# Reading a nanobody interface on an S24 family peptidase

The most distinctive feature of this site is a phenylalanine in one of the target's strands, an aromatic side chain that a binder can reach. Acidic residues lie close by, and lysines and an arginine add positive charge elsewhere in the site. A binder therefore meets greasy, acidic and basic patches together.

The target was an S24 family peptidase from Faecalicoccus pleomorphus, and the binder was a nanobody. Every structure and every outcome below came from computation, not from a laboratory measurement.

Target sequence: MKRIRTPELNIKLGEKPTDYFMLPKALCDENKTYFAFTASGDGMALENIRSGDIVIFEETDKIENGDIGCFRFKDNQMACKKYFYDEENKLHILEFCDLKQKPIIVKEKEKFQVLGKLAFVFNRKN

Starting nanobody: DVQLQESGGGLVQAGGSLRLSCAASGSFSDVSRAGWWRQAPGKEREFVARITAFGNIKLADSVKGRFTISIDSAENTLALQMNRLKPEDTAVYYCFARYYDDYWGQGTQVTVSS

Co-folded model of the target and the binder:
């Protein structure tokens, strides 16, 4: 009898999860945990992430320049964007990937937290 | 400043159960992760269990299948259910919460007699 894995993705701390995305075990690192969002809007279209796509993040507090991550900042705002750190001006820069929207800027003195790093994207056809 | 207060520790025989609770002055719905660490005499503090903002749970290998971590959002408490306790589980247990900064409780003693 073959073992079938059903990776779980939970959505909020303290709430019982109501929505799960089934991630094939072959894609998972068993030493990691993951979370997912359904993308809204086309702000990351240049990274082939469009509205309705399932975006899966590895839970980590480590991020490097050029990575796509998920962040919490200021007054519990959240964004999933491309990350750069501006050393000269001490700024966290969260870039849209659409050639249209200005980046979200978070000053180093403001509250900022890395929640995860992009692991997988599951695109909808079209 | 967030304050964390553990309760539910005590003396229990091996094979028994205890439920630890941690109350917080801040909301657990606002943490990125919360959990439990423990320290036995003469040892470094070691990881026991944590739950993240997305509900993902990790447990130390030594407690898997015996301990369960949960948050009660209505009561705003973090819980650790400890079953099939062993003498090796004897330690001071600390509540931990990471908002943007890290906060620790003062600890509660758990003693498991053989």
């Amino acid at each position: 009898m073959k073992r079938i894995r059903t990776p779980e993705l939970n959505i909020k701390l303290g709430e019982k999860p109501t929505d799960y995305f089934m991630l094939p075990k072959a894609l998972c690192d068993e030493n990691k945990t993951y979370f997912a969002f359904t993308a809204s809007g086309d702000g990351m279209a240049l990274e082939n992430i469009r509205s309705g796509d399932i975006v899966i993040f590895e839970e980590t507090d480590k991020i490097e320049n050029g990575d796509i991550g998920c962040f919490r900042f200021k007054d519990n705002q959240m964004a999933c964007k491309k990350y750069f750190y501006d050393e000269e001006n001490k700024l966290h820069i969260l870039e849209f990937c659409d050639l249209k929207q200005k980046p979200i800027i978070v000053k180093e003195k403001e509250k900022f937290q890395v929640l995860g790093k992009l692991a997988f994207v599951f695109n909808r056809k079209n | 400043d967030v304050q964390l207060q553990e309760s539910g520790g005590g003396l229990v025989q091996a094979g028994g159960s205890l439920r630890l609770s941690c109350a917080a002055s801040g909301s657990f719905s606002d943490v990125s992760r919360a959990g439990w660490w423990r320290q036995a005499p003469g040892k470094e503090r070691e990881f026991v269990a944590r739950i993240t903002a997305f509900g993902n749970i990790k447990l130390a290998d030594s407690v898997k299948g015996r301990f369960t971590i949960s948050i009660d959002s209505a009561e705003n408490t973090l819980a650790l259910q400890m079953n099939r306790l062993k003498p090796e589980d004897t330690a001071v247990y600390y509540c931990f919460a990471r908002y943007y900064d890290d906060y620790w409780g003062q600890g509660t003693q758990v003693t498991v007699s053989s």

Residues are numbered sequentially along each chain as shown. The phenylalanine is the target's F35, and the nearby acids are its E59 and D61. In the starting model, F54 in the binder's CDR2 covered F35, R98 in CDR3 formed a salt bridge with D61, and Y100 in CDR3 lay against the target's R72, K111, F112 and Q113. Each variant below was compared with the parent, the best design up to that point.

## 1. F54Y

The first swap, F54Y in CDR2, was predicted to be strongly harmful, and the parent stayed. F54 had packed against the target's F35, F37, E59, M78 and L115. The model found no reliable placement for the variant, so Y54 has no contacts to compare. Tyrosine adds a polar hydroxyl to the ring, which may have suited this largely greasy pocket poorly.

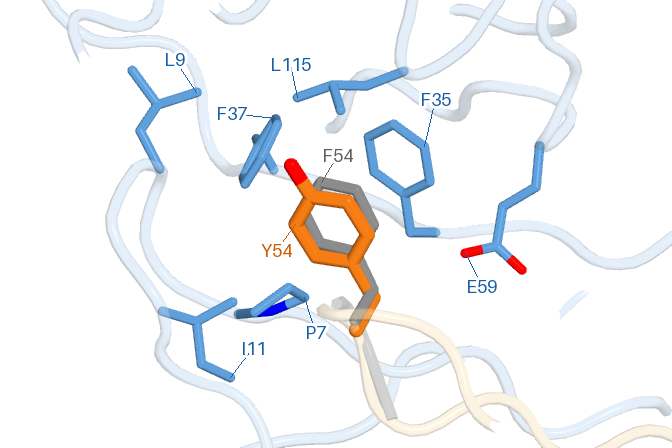
Close-up of F54Y, with the old side chain in gray, the new one in orange and target residues including F35, E59 and L115 in blue. The close-ups each come from a single predicted structure, whose polar contacts are dashed; only those that persist from model to model count as bonds in the text.

## 2. F28K and F54R

This variant paired F28K in CDR1 with F54R in CDR2. Together the swaps were predicted to impair binding severely, and neither was kept. F28 had made only slight contact with the target's L13, while F54 held the same greasy contacts as before. Again the model could not place the variant dependably. Placing a charge where F54 met F35 and L115 was probably costly, though the pair cannot be separated.

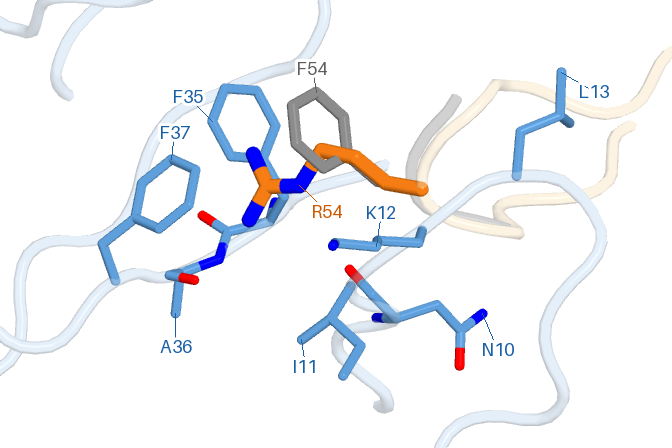
Close-up of F54R, laid onto the earlier design's pose, near the target's I11, L13, F35 and F37.

## 3. S32V and Y99G

Here S32V in CDR1 was joined by Y99G in CDR3. The pair was predicted to be beneficial and became the new parent. S32 had hydrogen-bonded to the target's Q113, whereas V32 packed against I11, Q113 and L115. The backbone at position 99 kept its hydrogen bond to Q113 but lost the one to R72. A53 also gained contact with K12. Valine's greasy side chain plausibly suited I11 and L115, but the share owed to each swap is unknown.

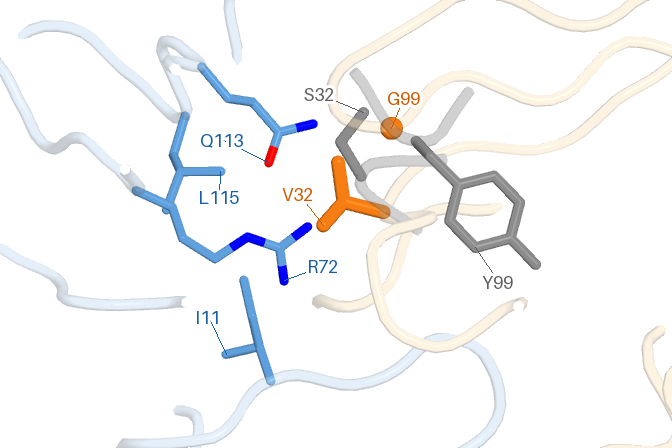
Close-up of S32V and Y99G beside the target's I11, R72, Q113 and L115.

## 4. F28L and T52S

The next variant combined F28L in CDR1 with T52S in CDR2. It was predicted to improve binding, and both swaps were carried forward. F28 had packed on the target's L13, but L28 made no lasting contact. S52 kept the hydrogen bond to E59 and lost the packing around it. Elsewhere, the side chain of R33 gained a hydrogen bond to the backbone of L115, while V32 lost I11. That new bond may have helped, but the contacts do not clearly explain the gain.

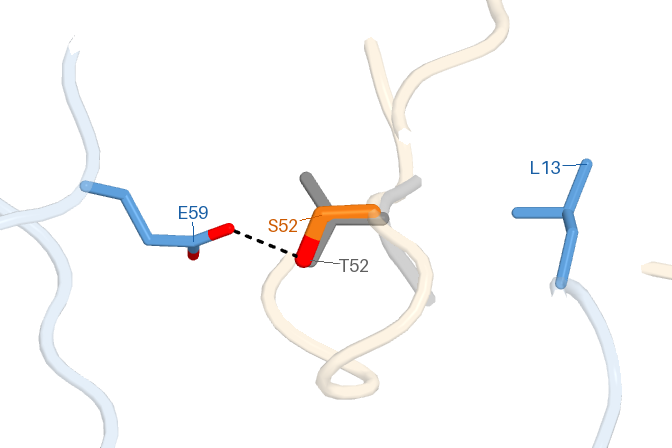
Close-up of T52S, with the target's L13 and E59.

## 5. R33K and Y100T

R33K in CDR1 and Y100T in CDR3 came together, and were predicted to be strongly deleterious. The parent was retained. R33 had formed a salt bridge with the target's D61 and a hydrogen bond to the backbone of L115; K33 only grazed D61. Y100 had packed on R72, F73, K111, F112 and Q113 and hydrogen-bonded to N76, but T100 kept only faint contact with K111 and Q113. Threonine is probably too small to replace that aromatic surface, although the lost arginine contacts may have mattered as much.

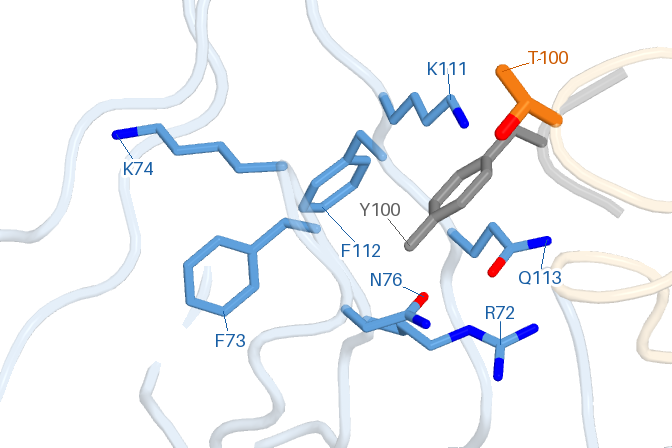
Close-up of Y100T among the target's R72, F73, N76, K111 and F112.

## 6. G55P and Y100W

This variant carried G55P in CDR2 and Y100W in CDR3. Binding was predicted to be impaired, so the parent stood. P55 gained contact with the target's P7 and P17, where G55 had only brushed R5. W100 kept all of Y100's packing partners but lost the hydrogen bond to N76. V32 also lost L115, and N56 no longer packed on E59. The missing polar contact at N76 may have contributed, but the two swaps cannot be told apart.

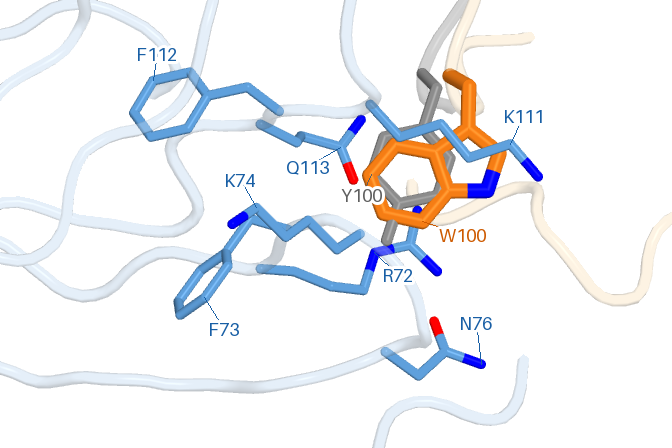
Close-up of Y100W beside the target's R72, F73, N76, K111 and F112.

## 7. R33G and G55N

With R33G in CDR1 and G55N in CDR2, the variant was predicted to be severely harmful, and the parent was unchanged. Glycine has no side chain with which to keep R33's salt bridge to the target's D61 or its hydrogen bond to the L115 backbone. N55 gained packing on P17 and F54 gained L9, while V32 lost L115. The loss of R33's charge beside an acid is a likely contributor, though G55N remains a possible one.

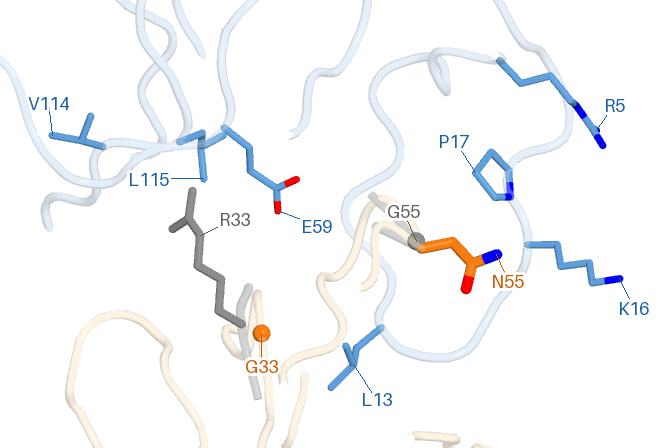
Close-up of R33G and G55N, with target residues including P17, E59, V114 and L115.

## 8. S29D

S29D, a lone swap in CDR1, was predicted to be neutral, and it was not carried forward. S29 had made light contact with the target's I11 and R72. D29 formed a salt bridge with K12, as opposite charges can. Yet the new contact brought no predicted gain, perhaps because a charge pair at this position adds little overall.

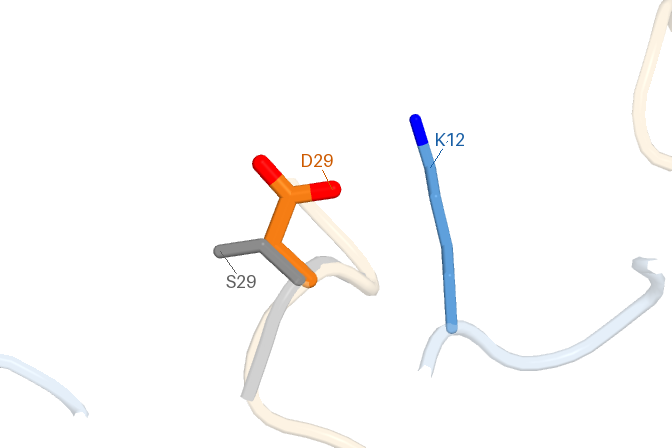
Close-up of S29D and the target's K12.

## 9. D30I and V31L

Two neighbors in CDR1 changed here, D30I and V31L. The result was predicted to be strongly harmful, and the parent remained in place. Position 30 kept its backbone hydrogen bond to the target's R72, and position 31 still packed on L13. The one listed loss was R33's hydrogen bond to the L115 backbone. These contacts do not account for so large a drop.

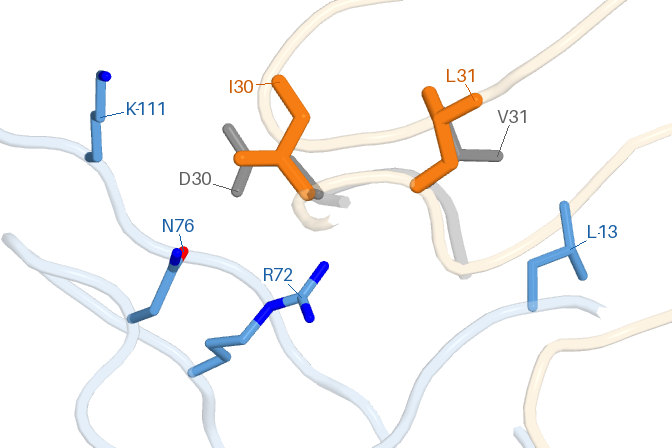
Close-up of D30I and V31L near the target's L13, R72, N76 and K111.

## 10. D30Y and A53I

D30Y in CDR1 was tried with A53I in CDR2, and the pair was predicted to be deleterious. Neither swap was adopted. Y30 kept the backbone bond to the target's R72, added one to Q113, and packed on N76 and K111. I53 exchanged A53's contact with I11 for K12 and L13. Meanwhile V32 lost Q113, R33 lost the L115 backbone and F54 lost I11. The larger side chains may have gained their contacts at the expense of these others.

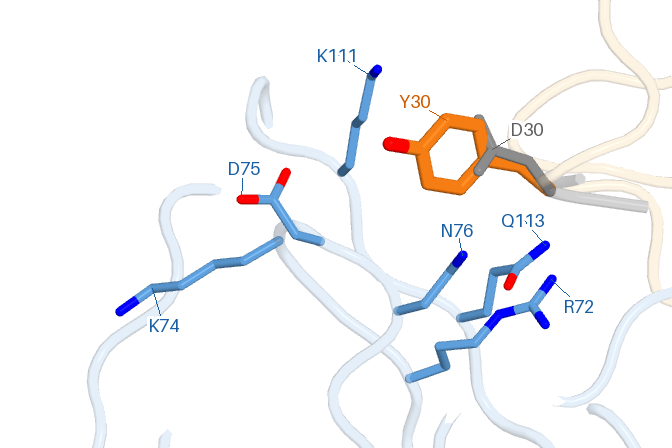
Close-up of D30Y beside the target's R72, N76, K111 and Q113.

## 11. A53G and Y100E

A53G in CDR2 and Y100E in CDR3 made up this variant, which was predicted to impair binding strongly. The parent was kept. G53 made only weak contact with the target's I11, K12 and L13. E100 packed on K111 and its side chain hydrogen-bonded to the backbone of F112, but Y100's contacts with R72, F73 and N76 were gone. V32 lost L115 as well. A negative charge near K111 apparently did not make up for the lost aromatic surface, with A53G a possible second cost.

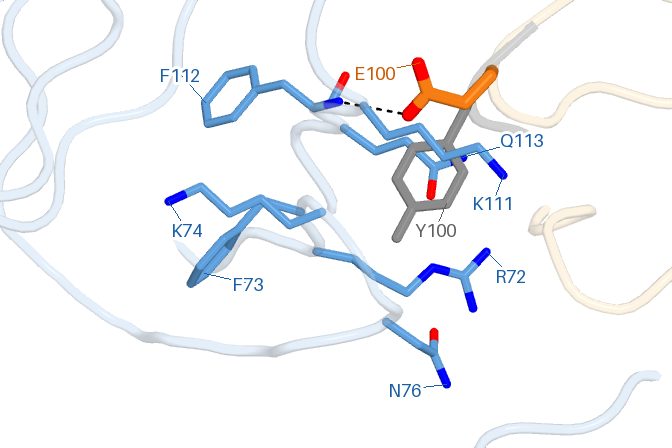
Close-up of Y100E among the target's R72, F73, N76, K111 and F112.

## 12. F54Y and R98H

F54Y returned, now with R98H in CDR3, and the combination was predicted to be harmful. The parent stayed as it was. Y54 packed on the target's L9, N10, I11, F35 and E59 but gave up P7 and L115. H98 lost the salt bridge to D61 and made only passing contact there, and R33 lost the L115 backbone. Histidine is a less dependable positive charge than arginine, which may explain part of the result.

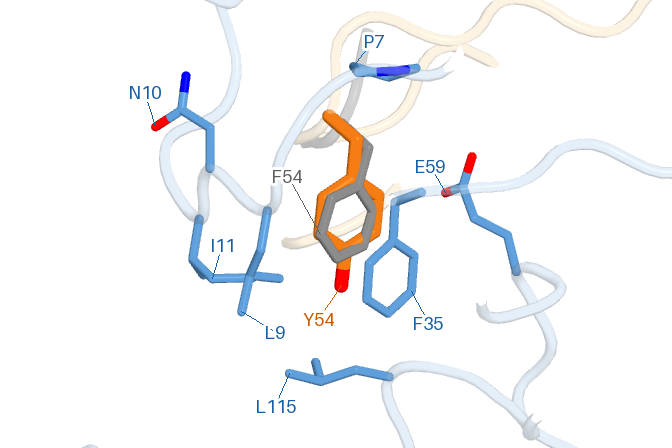
Close-up of F54Y near the target's P7, L9, I11, F35 and L115.

## 13. R98K

R98K, made alone in CDR3, was predicted to be harmless but no improvement, so the parent was kept. K98 preserved the salt bridge to the target's D61 and also packed against it, while R33 lost its hydrogen bond to the L115 backbone. Both side chains carry a positive charge, which probably explains why either was tolerated.

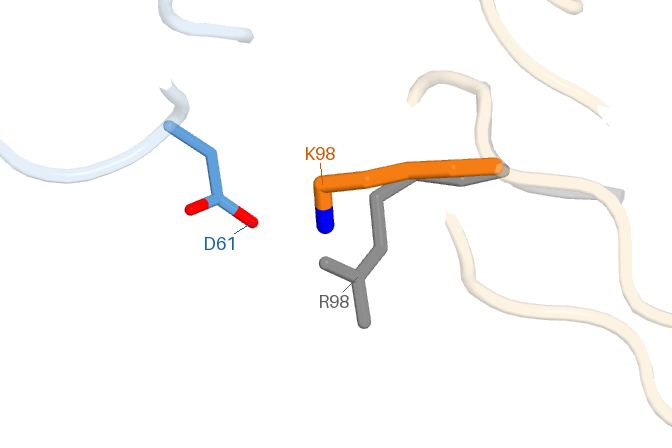
Close-up of R98K and the target's D61.

## 14. R33Y and R98H

This variant joined R33Y in CDR1 to R98H in CDR3. It was predicted to be severely deleterious and was set aside. Y33 found no lasting contact, and H98 only skimmed the target's D61 and Q113. Both of the parent's salt bridges to D61 were therefore lost. Leaving that acid without a firm positive partner was a likely cost.

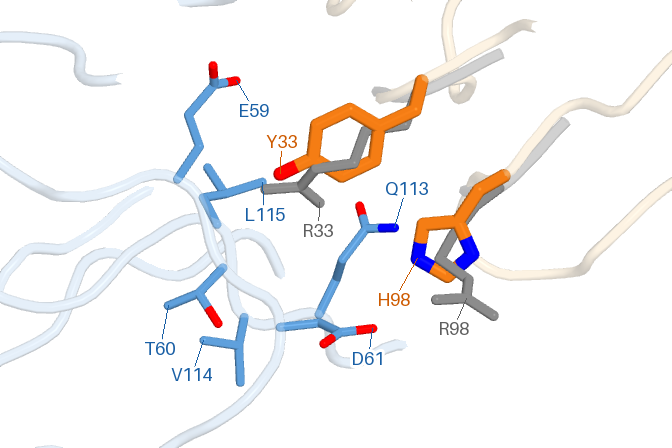
Close-up of R33Y and R98H, with target residues including E59, D61 and L115.

## 15. V31I and Y100H

V31I in CDR1 accompanied Y100H in CDR3, and together they were predicted to impair binding. The parent carried on. I31 touched the target's L13 and R72 only lightly, where V31 had packed on L13. H100 kept K111 alone among Y100's partners. D30 gained a backbone bond to Q113, but V32 lost its packing there and R33 lost the salt bridge to D61. Histidine's smaller ring may have covered too little surface, though V31I was also present.

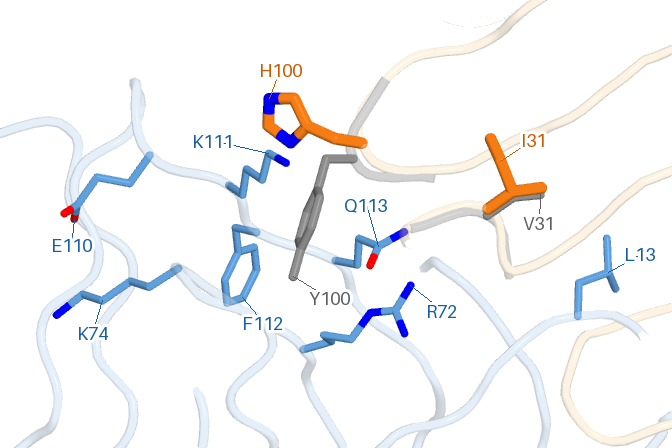
Close-up of Y100H and V31I, with the target's L13, R72, K111 and F112.

## 16. K58L

K58L, a single swap in CDR2, was predicted to be helpful and became the new parent. The side chain of K58 had hydrogen-bonded to the backbone of the target's N31; L58 packed on N31 and T33 instead. R33 also gained hydrogen bonds to the backbones of T60 and V114. Leucine's greasy surface may have suited this spot better than a charge, and R33's new bonds may have added to the gain.

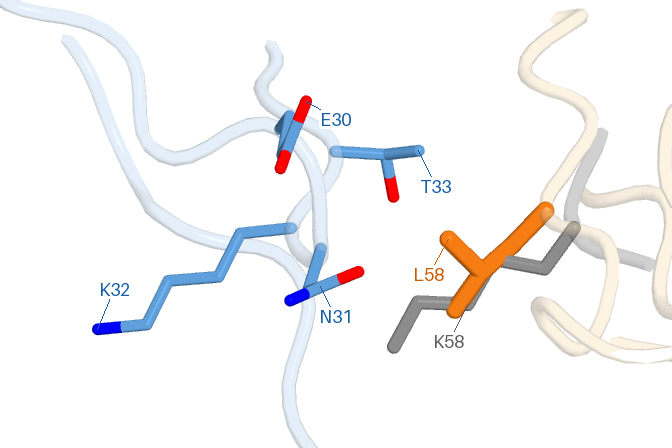
Close-up of K58L beside the target's E30, N31, K32 and T33.

## 17. I51G and N56Y

I51G and N56Y, both in CDR2, were predicted to be strongly harmful together, and the parent stood. Position 51 touched the target's L13 only weakly before and after. N56 had packed on T33 and hydrogen-bonded to E59 and to the backbone of Y34. Y56 packed on T33 and Y34 but made neither hydrogen bond. Losing that polar pairing probably hurt, although I51G may have contributed.

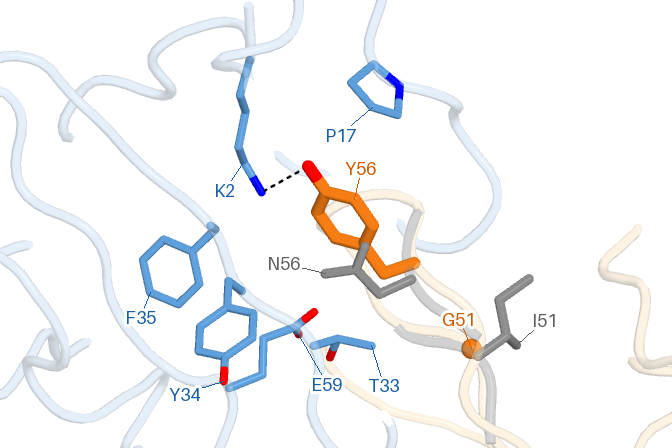
Close-up of N56Y and I51G near the target's T33, Y34, F35 and E59.

## The final design

The best design was the K58L variant, which carried F28L, S32V, T52S, K58L and Y99G relative to the start. It was predicted to bind far better than the starting nanobody, with moderate confidence in the modeled interface.

Final nanobody: DVQLQESGGGLVQAGGSLRLSCAASGSLSDVVRAGWWRQAPGKEREFVARISAFGNILLADSVKGRFTISIDSAENTLALQMNRLKPEDTAVYYCFARGYDDYWGQGTQVTVSS

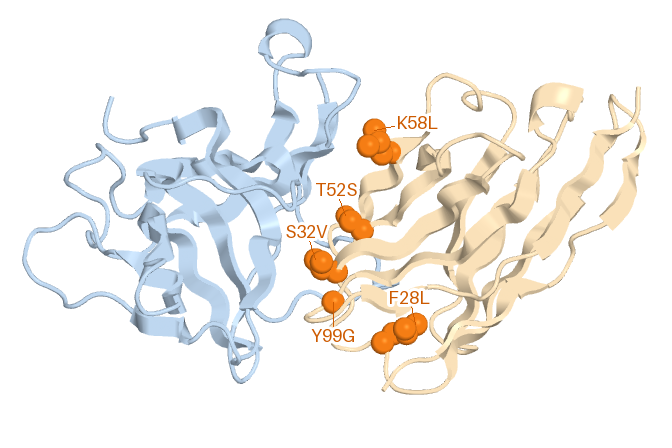
The whole final complex, with the target in pale blue, the binder in pale orange and the side chains that differ from the start as orange spheres.

## What this target wants from a binder

The predictions favored positive charge facing the target's acids. Position 98 accepted arginine or lysine beside D61, while histidine appeared only in losing pairs. At position 33, arginine reached E59 and D61 in the final model; lysine, glycine and tyrosine all fared far worse, though always alongside another swap.

Position 54 favored a plain phenylalanine over F35 and its greasy neighbors. Tyrosine failed there alone and again in a pair, and arginine failed in a pair. Position 100 favored tyrosine, which combined broad packing with a hydrogen bond to N76. Threonine, tryptophan, glutamate and histidine all lost that bond and ranked lower, but none was tested alone.

Smaller greasy side chains were favored at two edges: leucine at 58, against N31 and T33, and, less certainly, valine at 32, near Q113 and L115. Polar side chains fitted beside E59, with serine at 52 and asparagine at 56, though neither position was tested in isolation.

The predictions advised against giving up the positive charges near D61, or trading Y100's mixed contacts for size or charge alone. Changes at D30 also went badly, always in pairs and for reasons the contacts did not show. Finally, a new contact was no guarantee of a gain: S29D formed a salt bridge and was still predicted to be neutral.